# Mutating a nanobody against UPF0235 protein KBB85_02635

The target is UPF0235 protein KBB85_02635, from the Patescibacteria group.

Target sequence: MYHLSVVVVPNASKTEIVGWQEGALKIRLAAPPVDGKANEELCHFLAKTLGIAPSLVEIEKGMAGKKKRVSLPMSEEDVKNGLGV

Starting nanobody, numbered sequentially along the chain: QVQLQESGGGLVQTGGSLRLSCKASGRTSDIFFMAWSRQAPGKQREFVASIIWSSGSTYYSGSVKGRFTVSRDNAKETVYLQMNDLKPEDSAVYYCAAKLKLKGPGSGPPIYYWGRGTQVTVSS

Co-folded model of the target and the binder:
């Protein structure tokens, strides 16, 4: 189980990885800034990029706002390799 | 450019087994994962199983876990889907997919290469 810290930027024209910012991976999301929709887009993006079912991408409860901690049933090496970081 | 060719589909009775194959060709050195998806008539295409090319790690949807096994043959650049204990709801066109490694920051949504699909029909 690998835990990925992410900073999301909603309302983008396309979903894409921006890069690392202060230990968190900055990701633009093509979704409105409502946590339910933004979280859904984040999970789908990570699932498609990493080759796992969306239900295996878990955003930790209690993470409000733009900072997210994502739990992935993958090694750190596989996650970073798949995301190109 | 990656080309994918599935084989092994067919008609099978409930409780039976089938093994699908997907051969990758082209620029296969950049593959991050290969996966199986399926689509039944009138339904959205859904994830079935995947294998990470470098590590060999495998992942499954909940509906197939314990019944299906994805594997690979490094020498033949081929991925397999062993499907056991088949049920009528497993009937679908099964598609092989490959995704390349992202090239770094600024990469957009993942781009997949898809095979043409192979039909699996499970009769009761």

All structures and binding changes here are computed predictions, not measurements.

## Y59I

Q: What happens when the binder's CDR2 residue Y59 becomes isoleucine?

A: Predicted affinity is lower, so the starting design remains the incumbent. Y59 lies against target I52 and M74 and hydrogen-bonds to the backbone of target P73. Isoleucine, shorter and without a hydroxyl, keeps only the I52 contact. Binder F47 also loses target G51, I52 and A53, and new contacts at target D78 and G82 apparently fail to compensate.

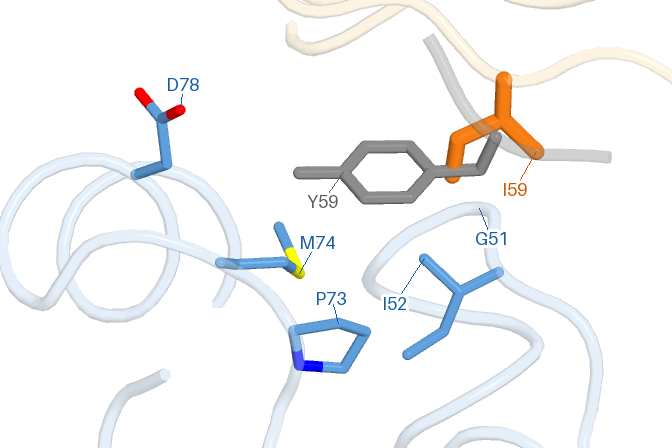
Y59I with target G51, I52, P73, M74 and D78; the old side chain is gray, the new one orange and target residues blue. In every panel, a dashed line is a polar contact in that particular model; the discussion ignores those that don't recur across predictions.

## S57K

Q: How does lysine fare in place of S57 in CDR2?

A: S57K is predicted to improve binding and becomes the incumbent. Serine only grazes target D78, while lysine grazes both D78 and P73. A positive charge near the acidic D78 may help, although no salt bridge appears.

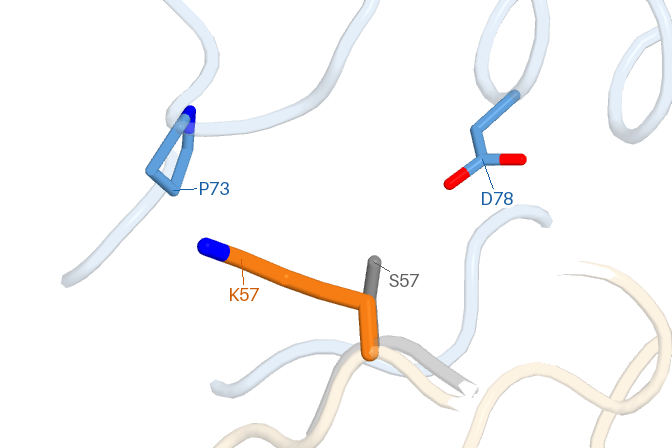
S57K with target P73 and D78.

## S55N

Q: What does asparagine do at CDR2 position 55?

A: Predicted binding is essentially unchanged, and serine stays. Both side chains hydrogen-bond to the target's helical D78. Binder K57 gains a salt bridge to D78, and binder K99 bonds to the backbone of target T49 and G82, without a net benefit.

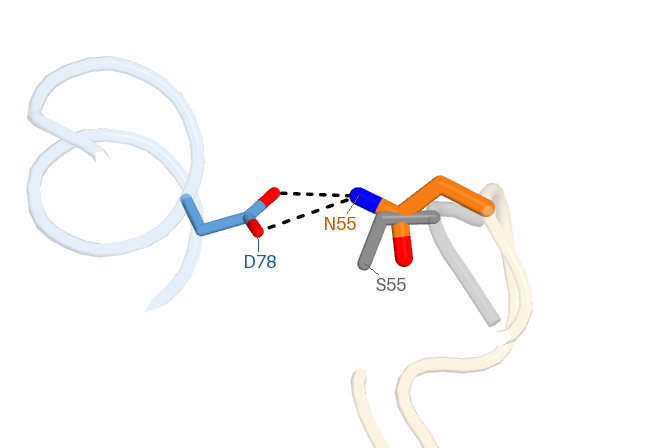
S55N with target D78.

## F33I

Q: What follows from replacing F33 in CDR1 with isoleucine?

A: This candidate scores far below the incumbent. The phenyl ring covers target L50 and G51, where a helix gives way to a loop, but isoleucine reaches only G51. Binder P110 also loses target F45. Despite new contacts at target M74 and D78, the broad ring seems hard to replace.

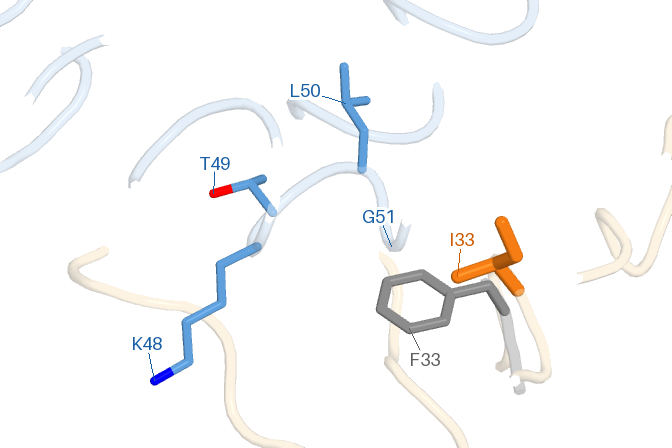
F33I with target K48, T49, L50 and G51.

## S55R

Q: How does the binder respond to arginine at position 55?

A: Predicted binding is reduced, and the mutation is dropped. Serine's hydrogen bond to target D78 gives way to salt bridges with E77 and D78. These look attractive, but burying charges and immobilizing a long side chain may cost more than they return.

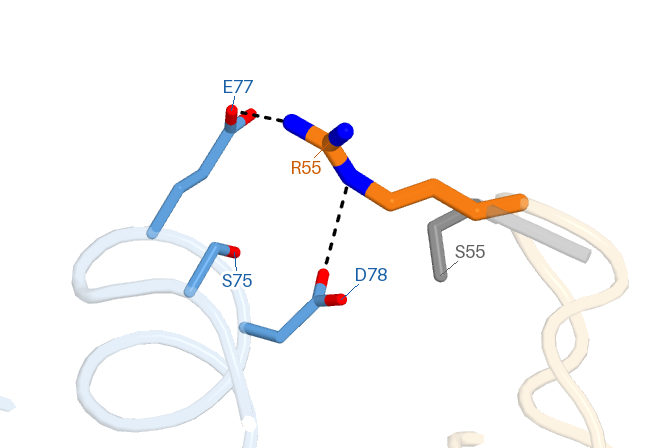
S55R with target S75, E77 and D78.

## I52F

Q: What if the binder's own I52, in CDR2, becomes phenylalanine?

A: Predicted affinity is far lower, so isoleucine stays. It rests against target M74, whereas the phenylalanine candidate cannot be placed on the target with confidence. The ring may be too bulky, but there are no reliable contacts to confirm that.

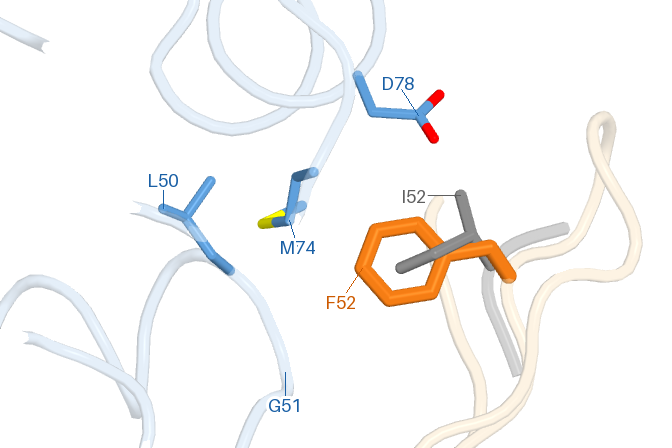
Binder I52F with target L50, G51, M74 and D78.

## G104D

Q: What is the effect of aspartate at G104 in CDR3?

A: The candidate scores about level with the incumbent and is not kept. Glycine and aspartate both merely brush the target's loop residue G84, suggesting a peripheral position where the charge finds no partner.

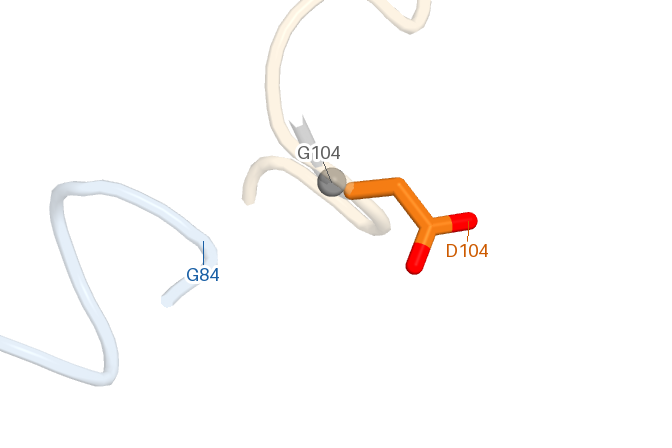
G104D with target G84.

## K99R

Q: How does arginine compare with lysine at CDR3 position 99?

A: Predicted affinity is higher, and K99R joins S57K in the incumbent. Lysine leans on target T49, while arginine hydrogen-bonds to the backbone of both T49 and G82. Its branched tip carries several donors, well suited to carbonyls exposed at helix ends. This apparently outweighs the contacts lost between binder F32, G106 and P110 and target L50, I17 and F45, respectively.

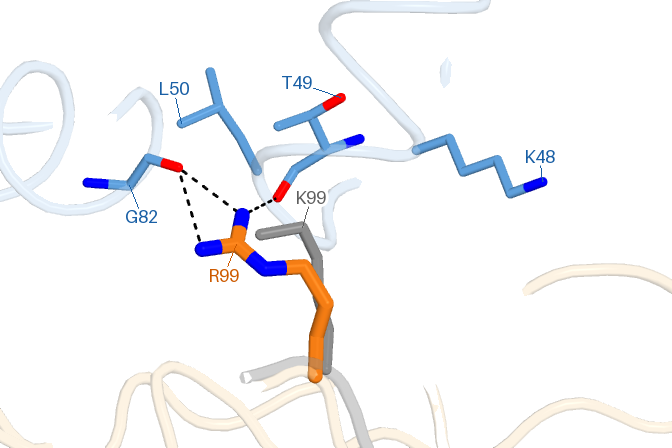
K99R with target K48, T49, L50 and G82.

## F32L

Q: What comes of changing F32 in CDR1 to leucine?

A: The mutation is predicted to impair binding severely and is discarded. Leucine meets target N81 and G82 just as phenylalanine does, so the local contacts do not explain the drop. Farther away, binder Y59 loses its packing against target L56 and P73.

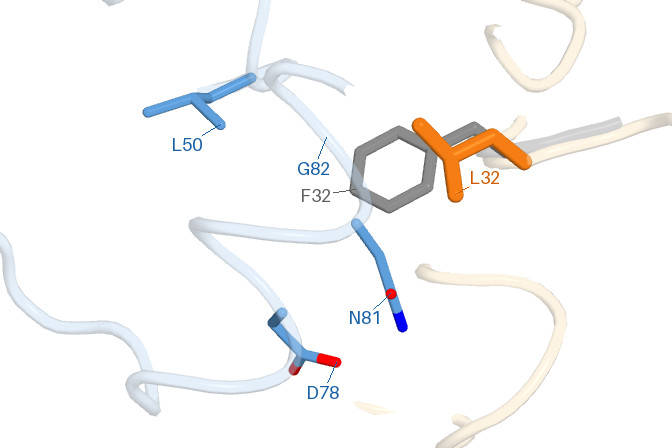
F32L with target L50, D78, N81 and G82.

## I52T

Q: How does threonine do in place of the binder's I52?

A: It scores below the incumbent, which stands. Isoleucine now lightly touches target L50, M74 and D78, and the smaller, polar threonine retains only D78. Together with I52F, this suggests a space suited to a medium-sized hydrophobic side chain.

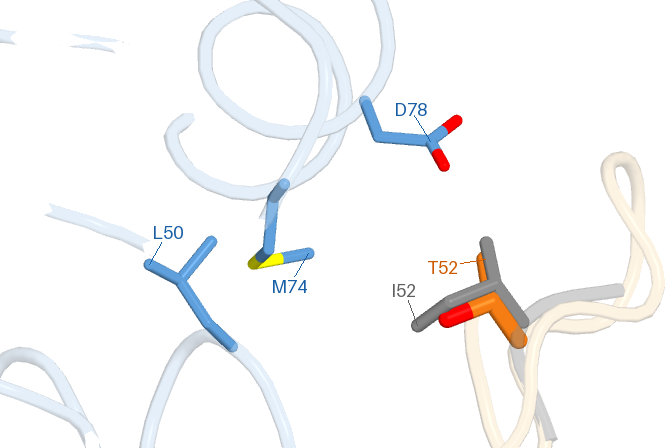
Binder I52T with target L50, M74 and D78.

## S55H

Q: What happens with histidine at binder position 55?

A: Predicted binding is about the same, so serine remains. Histidine preserves the hydrogen bond to target D78 and also rests against that residue, while binder Y59 loses target L56. As with asparagine, keeping the bond through an uncharged side chain may be enough to break even.

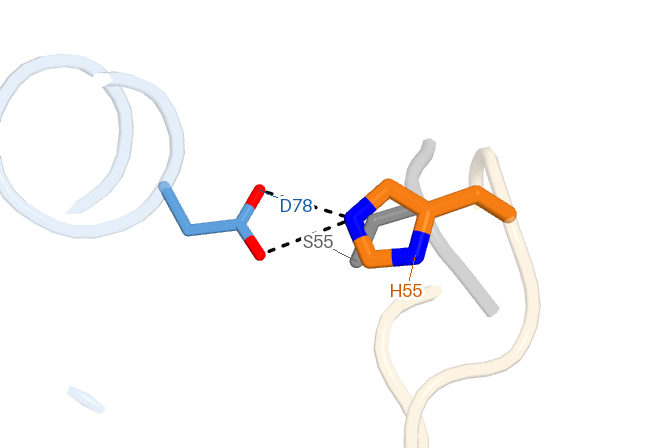
S55H with target D78.

## F32N

Q: What does asparagine do in place of the binder's F32?

A: Predicted affinity hardly moves, and the incumbent is retained. Asparagine only skims target N81 and G82, where phenylalanine sits firmly. Binder F33 gains target T49, and binder Y59 loses target L56. Since leucine keeps the local packing yet fares much worse, that packing cannot by itself account for these outcomes.

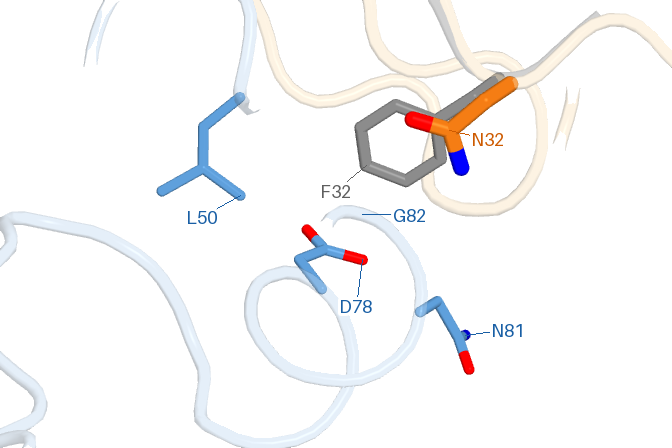
F32N with target L50, D78, N81 and G82.

## S50T

Q: What is the result of adding a methyl group at S50 in CDR2?

A: Predicted binding is sharply reduced, and S50T is set aside. Both residues hydrogen-bond to the backbone of target G51. Threonine also presses against that glycine, and binder Y59 loses target L56. The extra methyl may crowd a close approach to the target's loop.

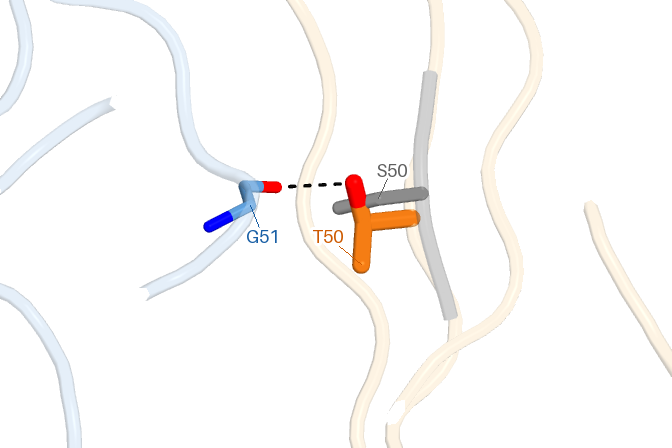
S50T with target G51.

## Y112Q

Q: How does glutamine fare at Y112 in CDR3?

A: This candidate falls far below the incumbent in predicted affinity. Tyrosine lies along target K48 and hydrogen-bonds to its backbone, whereas glutamine scarcely reaches it. Binder R99 also loses its bonds to target T49 and G82, so the ring may help position its neighbor. New contacts at target L50, M74 and D78 do not make up the loss.

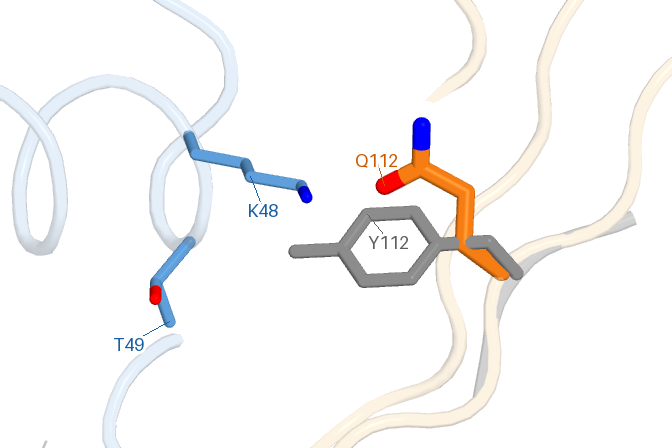
Y112Q with target K48 and T49.

## W53S

Q: What happens when W53 in CDR2 shrinks to serine?

A: Predicted binding is improved, and W53S is carried forward with S57K and K99R. Neither side chain makes a steady contact with the target, so the contacts leave the gain unexplained. Removing the large ring might let the loop settle differently.

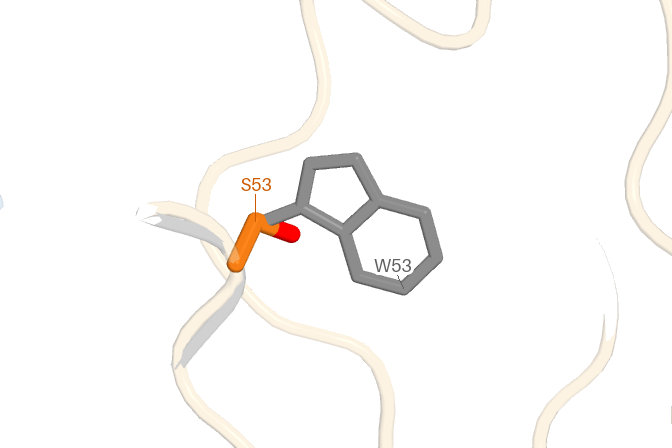
W53S, with no target residue close enough to be drawn.

## S55T

Q: What does threonine do at binder position 55?

A: S55T is predicted to impair binding and is not adopted. The hydrogen bond to target D78 fades to a faint contact. Binder Y59 also loses target L56 and P73, including its backbone hydrogen bond. Threonine still has a hydroxyl, but branching may orient it poorly.

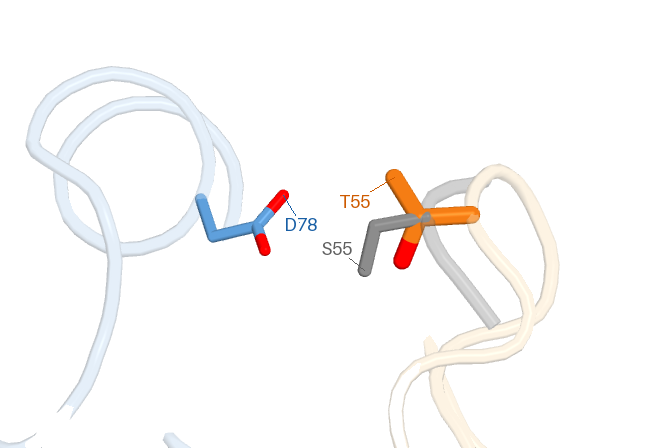
S55T with target D78.

## F32W

Q: How does tryptophan compare with the binder's F32?

A: It scores below the incumbent, so phenylalanine stays. The larger ring keeps target N81 and G82 and adds D78. The contacts do not explain the decline, and neither size nor hydrophobicity puts the variants at this position in order.

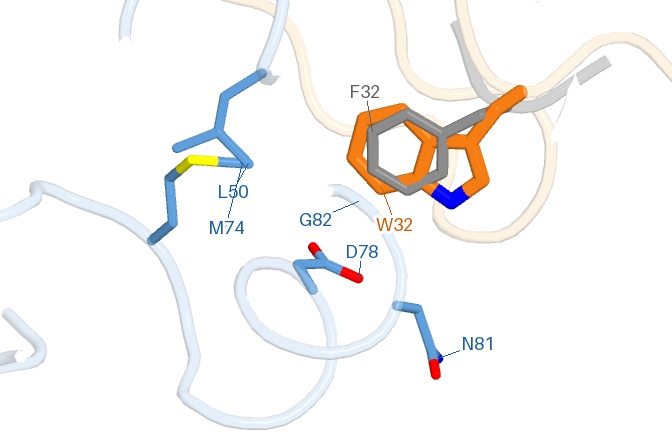
F32W with target L50, M74, D78, N81 and G82.

## R99K

Q: What if binder R99 returns to lysine, now alongside S53?

A: Predicted affinity is much lower, and arginine is retained. The hydrogen bonds to the backbone of target T49 and G82 give way to simple packing against T49. Binder F32 and L102 gain contacts, while binder Y59 loses target L56. The reversal supports the inference that arginine's bonding geometry matters beyond its charge.

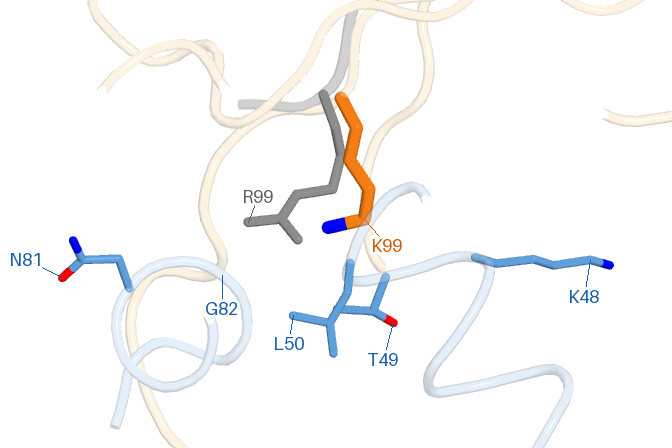
R99K with target K48, T49, L50, N81 and G82.

## The resulting design

The best design carries W53S, S57K and K99R. Its predicted binding is far better than that of the starting nanobody, and its interface is modelled with confidence.

Final sequence: QVQLQESGGGLVQTGGSLRLSCKASGRTSDIFFMAWSRQAPGKQREFVASIISSSGKTYYSGSVKGRFTVSRDNAKETVYLQMNDLKPEDSAVYYCAARLKLKGPGSGPPIYYWGRGTQVTVSS

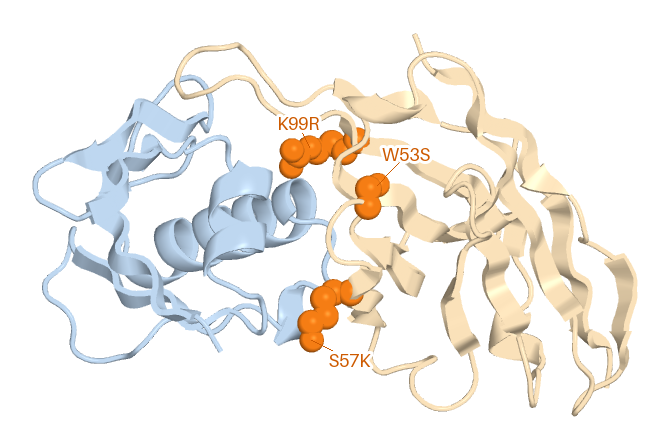
The final complex, with the target pale blue, the binder pale orange and side chains that differ from the start shown as orange spheres.

## What this target wants from a binder

The predictions favor aromatic rings and well-placed hydrogen bonds to the target's backbone. Binder F33 covers target L50 and G51, Y59 spans target I52, L56, P73 and M74, and Y112 holds target K48. Arginine at binder position 99 links the backbone of target T49 and G82, and a small serine at 50 reaches that of target G51. Binder F47, L102 and P105 also contact the target but are untested.

Near target D78, the predictions favor lysine at binder position 57 and serine, asparagine or histidine at 55. They also prefer isoleucine at binder position 52 and serine over tryptophan at 53. Phenylalanine and asparagine do about equally well at 32.

The changes they disfavor are giving up the binder's rings at 33, 59 or 112, lysine at 99, threonine at 50, 52 or 55, phenylalanine at 52, arginine at 55, and leucine or tryptophan at 32. Extra contacts, even salt bridges, do not by themselves raise predicted affinity.